Our target is ThiS from Pseudomonadota, a small sulfur carrier protein involved in thiamine biosynthesis. The site we are looking at is a largely hydrophobic patch of strands and loops, bordered by charged side chains and leading into a glycine-rich tail.

Here is the target sequence: MSETLHVQLNGETRRLEPGATITALLEAERLAERRVAVEVNGEIVPRGRHAEHALRDGDKIEIVHALGGG

And here is the starting design, a helical minibinder of 89 residues: SRAEERAAAEQLREIAAQGLSDEAFVEAVGNLYEGLSKSERRALVRNFKEAARGRSAKGLFRRFRRLVRERGSDALSELVVDVFAVLVQ

Modelled complex:
Amino acid sequence: MSETLHVQLNGETRRLEPGATITALLEAERLAERRVAVEVNGEIVPRGRHAEHALRDGDKIEIVHALGGG
Amino acid sequence: SRAEERAAAEQLREIAAQGLSDEAFVEAVGNLYEGLSKSERRALVRNFKEAARGRSAKGLFRRFRRLVRERGSDALSELVVDVFAVLVQ
């Protein structure tokens, strides 16, 4: 059985299910409808790759989100 | 107005031409952006990729993120999201 992942999101620990993608993380954080910029371990992950990017235990994730929708 | 949009794009190009460090570039762009209207901001974003040519996306993202945290600015968060959608594509 895969173990729960522990990642750092904007400096705070989060628990994720094994196999969680950036998209799943955004949904869990209620950011799925927001415009965002995402960096994982110092690498910017463009929006088109969020659904395929599987997160790993120990990943360091930074998210900036825009408050206004366009 | 279109004249204001052209002026905003020109101001961005002037910043780009100054040969600034990434830190100074980010601060100058942030300062410009905060003073612009919505249409002028869109013009700045449309021109950002060329203005940032030759700079590291990773280095710029880190510095913009720091600026957002320091100022707590919704406008700067908008800037970061919009320019990095353009820059990394």

Everything said here about structures and binding comes from computational prediction rather than measurement. Mutations are always in the binder, and each variant is built on and compared with the best design so far, which we call the template.

We begin with arginine 65 to isoleucine, valine 81 to isoleucine and glutamine 89 to arginine. Arg65, on the binder's fourth helix, lies against the target's Val64 and forms a salt bridge with its Glu62. Val81, on the fifth, nestles among target residues Arg35, Val36, Val64 and His65, while Gln89 grazes the target's Pro46. Predicted binding is greatly reduced, and no reliable complex emerges. The lost salt bridge or crowding at position 81 could be responsible.

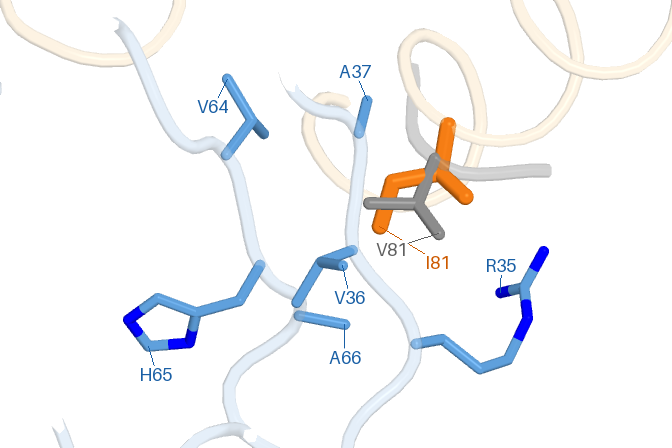
Valine 81 to isoleucine near target Arg35, Val36 and Val64, with the old side chain in gray, the new one in orange and target residues in blue. Here and below, any dashes link polar atoms that lie close in one sampled model; only those that persist from model to model count as bonds in the text.

Next come phenylalanine 61 to lysine, aspartate 74 to proline and glutamate 78 to methionine. On the target, Phe61 covers Ala37, Glu39, Ile44 and Val64, Asp74 rests on Leu67, and Glu78 brushes Arg35 and Ala66. This variant is a far poorer predicted binder, with no dependable placement. Burying a charge where an aromatic ring sat is probably costly, and proline may also disturb the fifth helix.

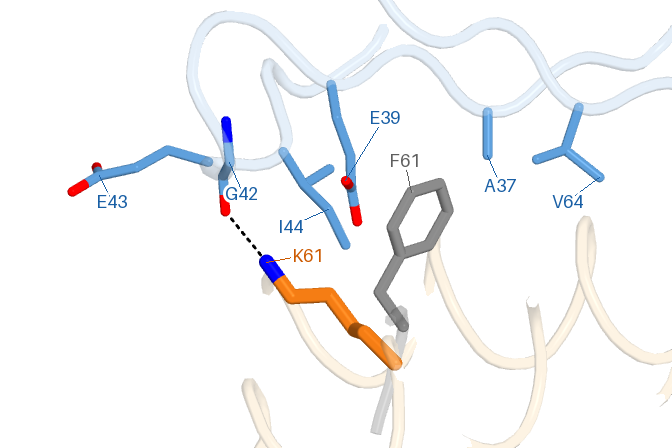
Phenylalanine 61 to lysine, with target Ala37, Glu39, Ile44 and Val64.

Now take lysine 58 to alanine, where the lysine leans on Gly42 in a target loop. The mutation is predicted to be neutral, and we keep the template. Alanine only skims the target's Glu39 and Gly42, which suggests that the lysine's packing contributes little here.

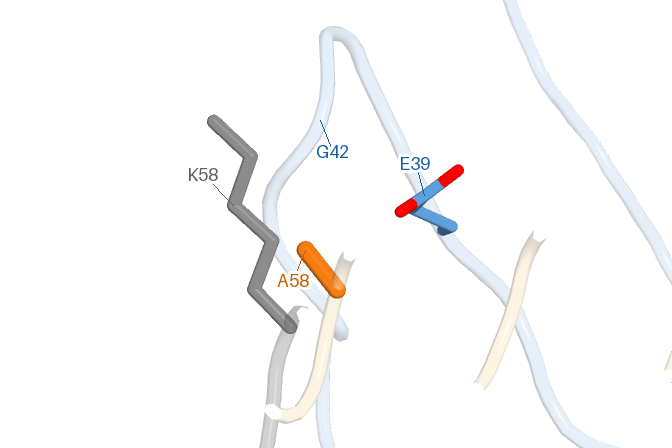
Lysine 58 to alanine beside target Glu39 and Gly42.

What about valine 81 to glutamate, valine 88 to isoleucine and glutamine 89 to glutamate? Val81 sits on the target's strands, Val88 on its Ile44 and Pro46, and Gln89 at the edge of that proline. The modelled interaction gets weaker. The binder settles in a different position, with Glu81 against target Leu67 and Ile88 against target Ala37 and Arg47, making a backbone-to-backbone hydrogen bond to the latter. A carboxylate may be unwelcome in the valine's sheltered spot.

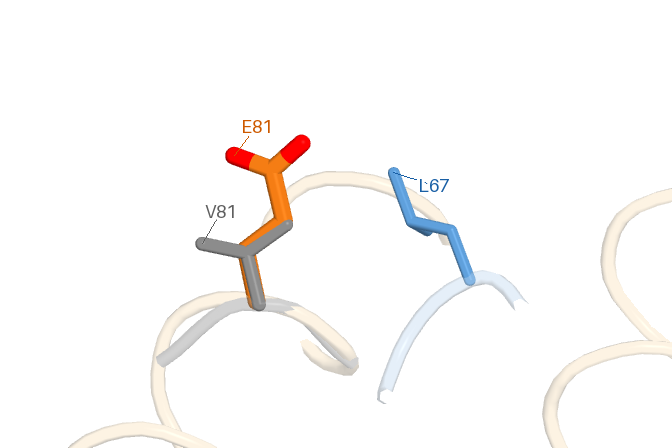
Valine 81 to glutamate near target Leu67, with the old binder overlaid on the new pose.

We turn to arginine 69 to lysine, valine 81 to alanine and glutamine 89 to asparagine. Of the original residues, only Val81 is firmly engaged, around the target's Val36 and Val64. The combination is expected to reduce affinity sharply, and the binder finds no convincing position. Alanine plausibly leaves a gap, although the other mutations may contribute.

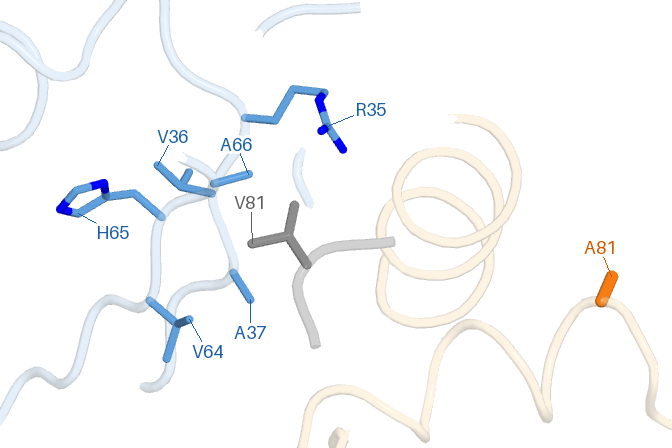
Valine 81 to alanine among target Arg35, Val36, Val64 and His65, with the variant overlaid on the earlier pose.

Consider arginine 65 to tyrosine, which replaces the residue that pairs with target Glu62 and lies on target Val64. Predicted binding is improved, and this becomes our template. Tyr65 still packs against both residues and adds a hydrogen bond to the target's Asn10. A flat ring with a polar tip seems to suit this border between hydrophobic and polar surface, more than repaying the lost salt bridge.

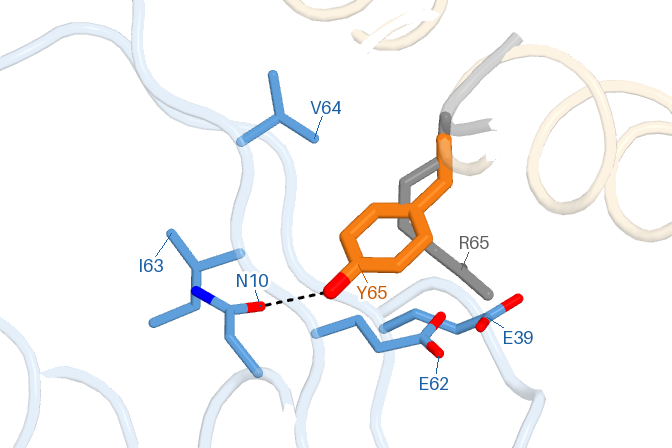
Arginine 65 to tyrosine, with target Asn10, Glu62 and Val64.

Onto that go alanine 57 to glycine, phenylalanine 61 to glycine and phenylalanine 84 to asparagine. Both rings press on the target's Ile44, which Ala57 just reaches, and Phe61 also meets its Glu39. These mutations are predicted to be strongly deleterious, leaving no well-defined complex. Removing both rings likely strips out hydrophobic packing, and the glycines may loosen the fourth helix.

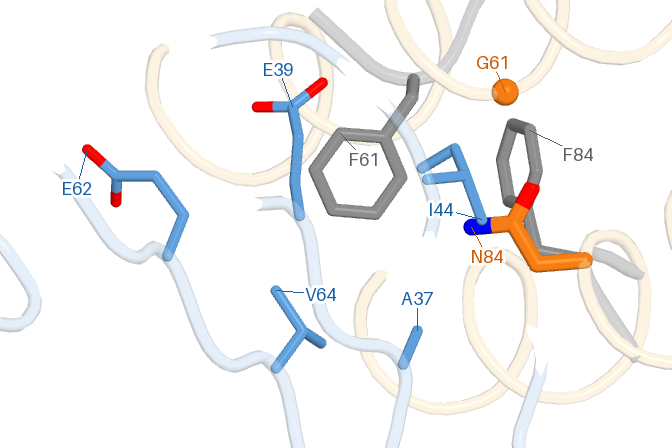
Phenylalanine 61 to glycine and phenylalanine 84 to asparagine, near target Ala37, Ile44 and Val64.

Another variant combines tyrosine 65 to tryptophan, arginine 69 to tyrosine and valine 81 to serine. Tyr65 bonds to target Asn10, Arg69 lightly touches the same residue, and Val81 lies on the target's strands. The modelled interaction gets much weaker, and the binder's placement is uncertain. Tryptophan may not reproduce the tyrosine's hydrogen bond, and serine is probably too small and polar to stand in for valine.

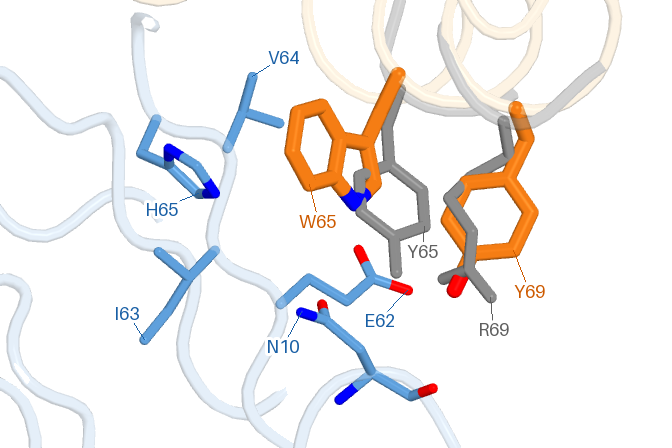
Tyrosine 65 to tryptophan and arginine 69 to tyrosine near target Asn10 and Glu62, with the variant overlaid on the earlier pose.

Then we have tyrosine 65 to lysine, arginine 69 to glutamine and valine 88 to arginine. The first two positions face the target's Asn10, and the third its Ile44 and Pro46. The result is a much poorer predicted binder. Lys65 restores the salt bridge to target Glu62 and Phe61 gains contact with target Val64, but the Asn10 bond disappears, and neither Gln69 nor Arg88 holds on to the target. Apparently the charge pair cannot cover those losses.

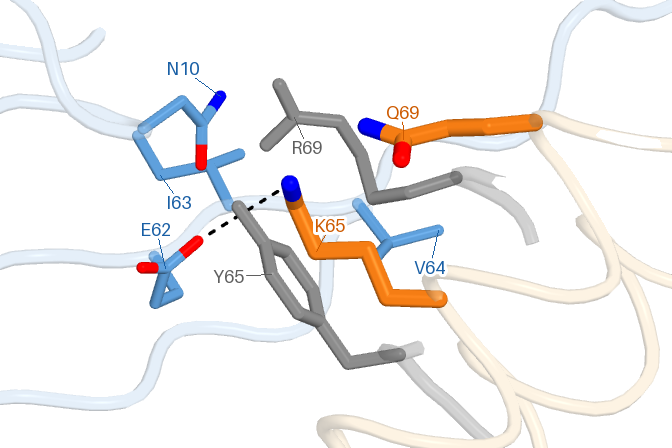
Tyrosine 65 to lysine and arginine 69 to glutamine, with target Asn10, Glu62 and Val64.

Suppose we change phenylalanine 61 to isoleucine, aspartate 82 to glutamate and phenylalanine 84 to leucine. The rings share the target's Ile44, while Asp82 forms a salt bridge with its Arg35. Predicted binding falls steeply, with no trustworthy arrangement of the two proteins. Each mutation preserves charge or hydrophobic character, so shape and reach probably matter too.

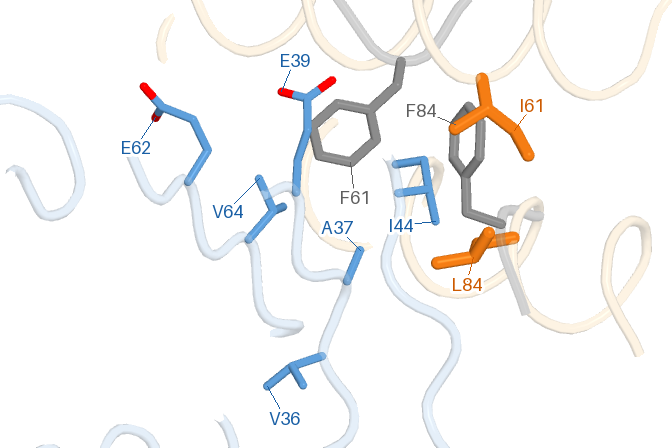
Phenylalanine 61 to isoleucine and phenylalanine 84 to leucine, near target Ala37, Glu39 and Ile44.

Next is serine 77 to phenylalanine. The serine makes glancing contact with the target's Val64 and His65. This mutation is expected to reduce affinity greatly, and no clear binding mode remains. There is likely no room for a ring where the fifth helix passes so close to the target's strand.

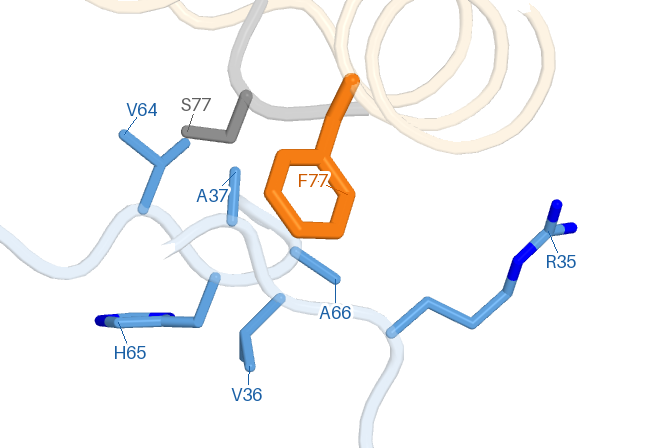
Serine 77 to phenylalanine beside target Val64, His65 and Ala66.

On the fourth helix, we try alanine 57 to methionine, at a position just within reach of target Ile44. The modelled interaction becomes far weaker. Methionine makes the same faint contact, so the contacts do not explain this result.

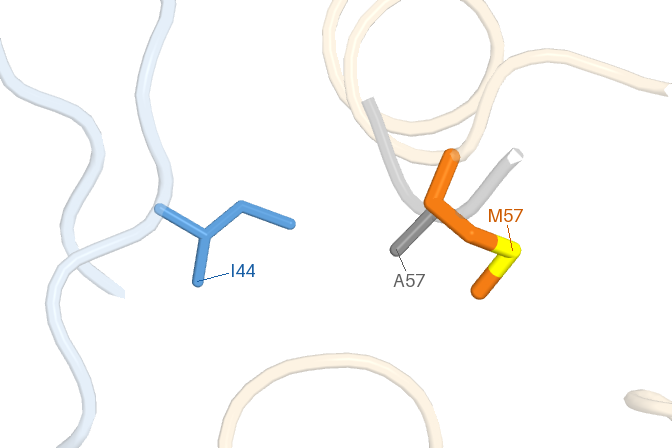
Alanine 57 to methionine next to target Ile44.

Now come glutamate 78 to glutamine, valine 80 to tryptophan and aspartate 82 to tyrosine. On the target side, Glu78 skims Arg35 and Ala66, Val80 rests on Val64, and Asp82 pairs with Arg35. The set is predicted to be highly deleterious and yields no reliable complex. Tryptophan may overfill the space at position 80, and tyrosine gives up the salt bridge.

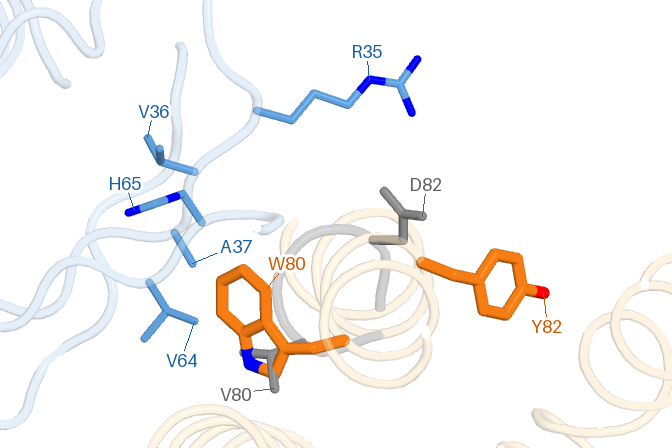
Valine 80 to tryptophan and aspartate 82 to tyrosine, with target Arg35 and Val64.

The following variant carries glutamate 78 to asparagine, valine 80 to threonine and phenylalanine 84 to methionine. Glu78 is only loosely engaged, while Val80 and Phe84 lie on the target's Val64 and Ile44, respectively. This is a better predicted binder, and all three mutations enter the template.

Asn78 packs against target Ala66 and hydrogen bonds to the backbone of Leu67 and Gly70 in the target's tail. Thr80 keeps the valine's contact, and Met84 lies on target Ala37. Elsewhere, Phe61 gains the target's Glu62 and Val64, and Gln89 its Pro46. A short amide may suit the tail's exposed backbone, and flexible methionine may let the helices settle, but we cannot separate their contributions.

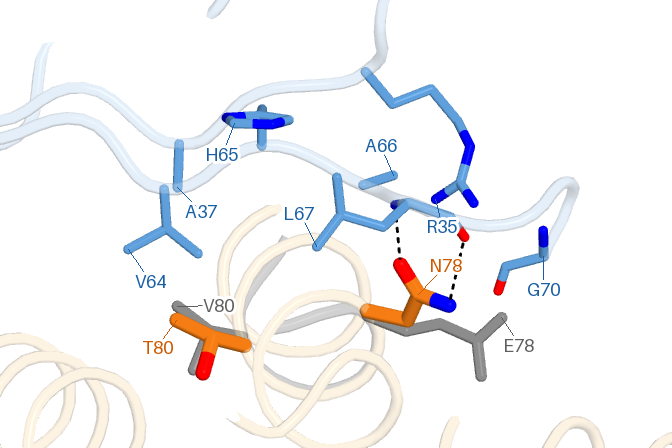
Glutamate 78 to asparagine and valine 80 to threonine, with target Val64, Ala66, Leu67 and Gly70.

From there we make leucine 20 to proline, phenylalanine 61 to arginine and valine 88 to alanine. Leu20 is in a loop with no lasting target contact. Phe61 now spans the target's Ala37, Glu39, Ile44, Glu62 and Val64, and Val88 meets its Ile44 and Pro46. Predicted binding is severely reduced, and the binder cannot be placed with confidence. Despite the nearby glutamates, arginine probably replaces the ring poorly, though the other mutations could also hurt.

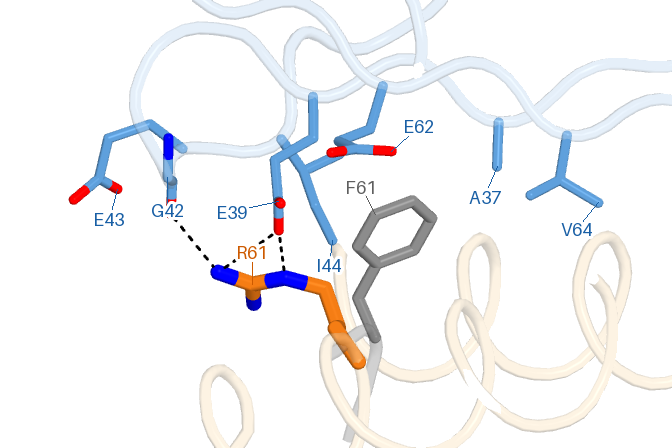
Phenylalanine 61 to arginine among target Ala37, Glu39, Ile44, Glu62 and Val64.

What happens with asparagine 78 to aspartate, at the residue bonded to the target's tail? Predicted binding is essentially unchanged, so the template keeps asparagine. Asp78 still lies on target Ala66 and bonds to the tail's backbone, now at Leu67 and Gly68, while Gln89 loses its packing on target Pro46. Either short polar side chain seems able to hold this flexible segment.

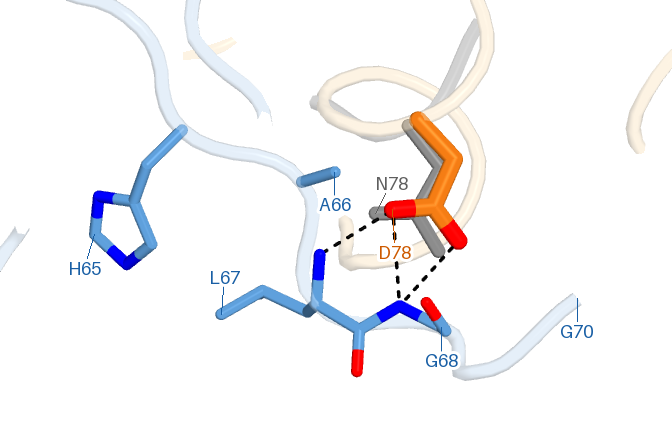
Asparagine 78 to aspartate, with target Ala66, Leu67, Gly68 and Gly70.

We move to valine 81 to tyrosine. The valine is surrounded by the target's Arg35, Val36, Val64, His65 and Ala66. The mutation is expected to reduce affinity drastically, and no credible complex forms. Here position 81 is tested on its own, and the likely reading is that its niche is too tight for a ring.

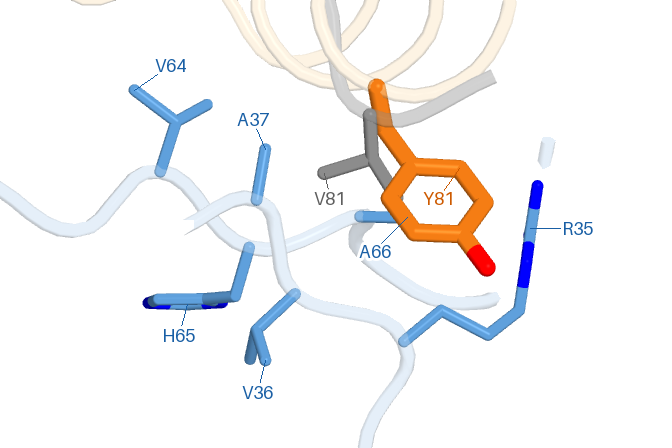
Valine 81 to tyrosine among target Arg35, Val36, Val64, His65 and Ala66.

Now take glycine 19 to asparagine, glutamate 70 to arginine and alanine 85 to aspartate. None of the original residues is in steady contact with the target. The combination is predicted to be beneficial and becomes the template. Asp85 forms salt bridges with the target's Arg35 and Arg47, and Lys58 gains one with its Glu43, while Asn19 and Arg70 remain unengaged. Matching the target's arginines is the most plausible explanation, although no variant isolates Asp85.

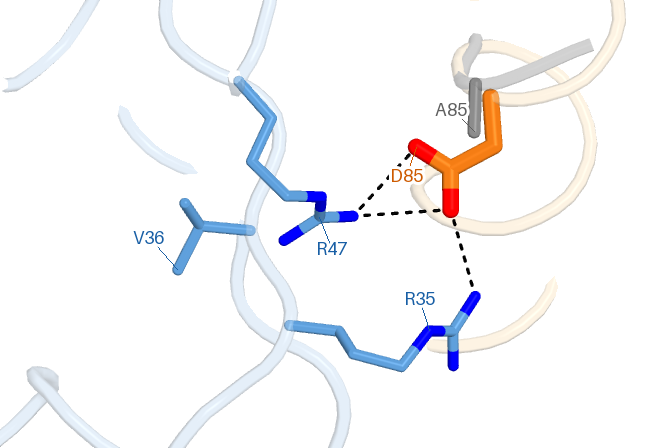
Alanine 85 to aspartate, with target Arg35, Val36 and Arg47.

Over on the third helix, consider arginine 41 to isoleucine. The arginine hydrogen bonds to the backbone of Gly70 at the target's very end. The modelled interaction gets much weaker. Ile41 has no lasting contact, and although the binder's Glu5 now pairs with target Arg35 and its Ser77 packs against target Leu67, these gains do not compensate. The long, positively charged side chain probably helps tether the tail.

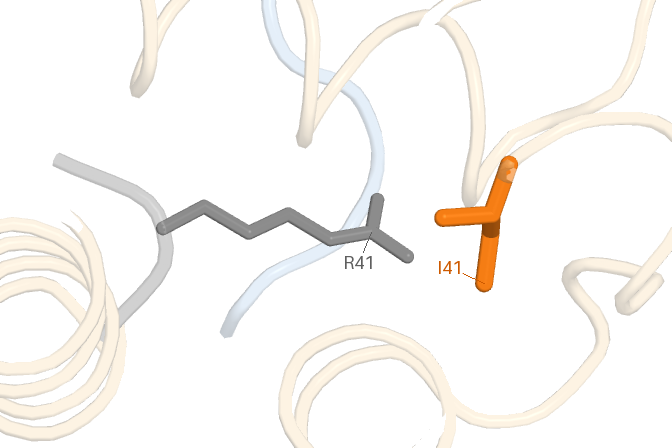
Arginine 41 to isoleucine, with the old binder overlaid on the new pose and no target residue close enough to draw.

The best design is therefore the template carrying Asn19, Tyr65, Arg70, Asn78, Thr80, Met84 and Asp85. It is a far better predicted binder than the starting design, and its interface is modelled with confidence.

Here is its sequence: SRAEERAAAEQLREIAAQNLSDEAFVEAVGNLYEGLSKSERRALVRNFKEAARGRSAKGLFRRFYRLVRRRGSDALSNLTVDVMDVLVQ

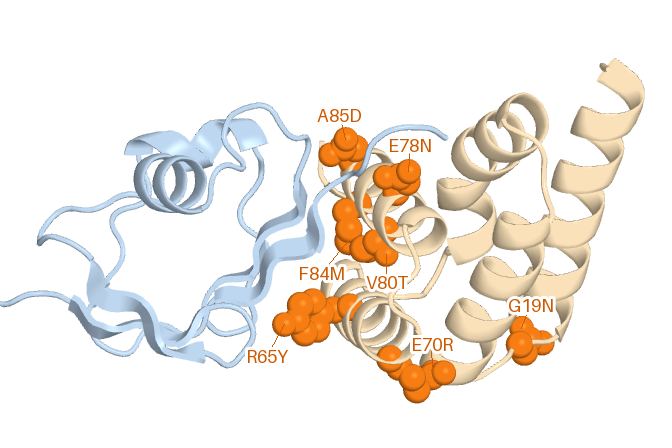
The whole final complex, with the target in pale blue, the binder in pale orange and side chains that differ from the start as orange spheres.

So what does ThiS want from a binder? At the center, the predictions favor closely fitted hydrophobic side chains: phenylalanine at 61 over the target's Ala37, Ile44 and Val64, and a compact valine at 81 against its strands. The binder's Thr80, Met84 and Val88 complete that surface, while tyrosine at 65 combines packing with a hydrogen bond to target Asn10.

Around the rim, they favor acidic residues at 82 and 85 facing the target's Arg35 and Arg47. They also favor hydrogen bonds to the tail's backbone, from asparagine or aspartate at 78 and arginine at 41.

The clearest things to avoid, each predicted from a single mutation, are bulky side chains at 57, 77 and 81, and loss of the arginine at 41. The predictions also disfavor replacing Phe61, or making position 81 smaller or polar, although that evidence comes from variants with several mutations at once.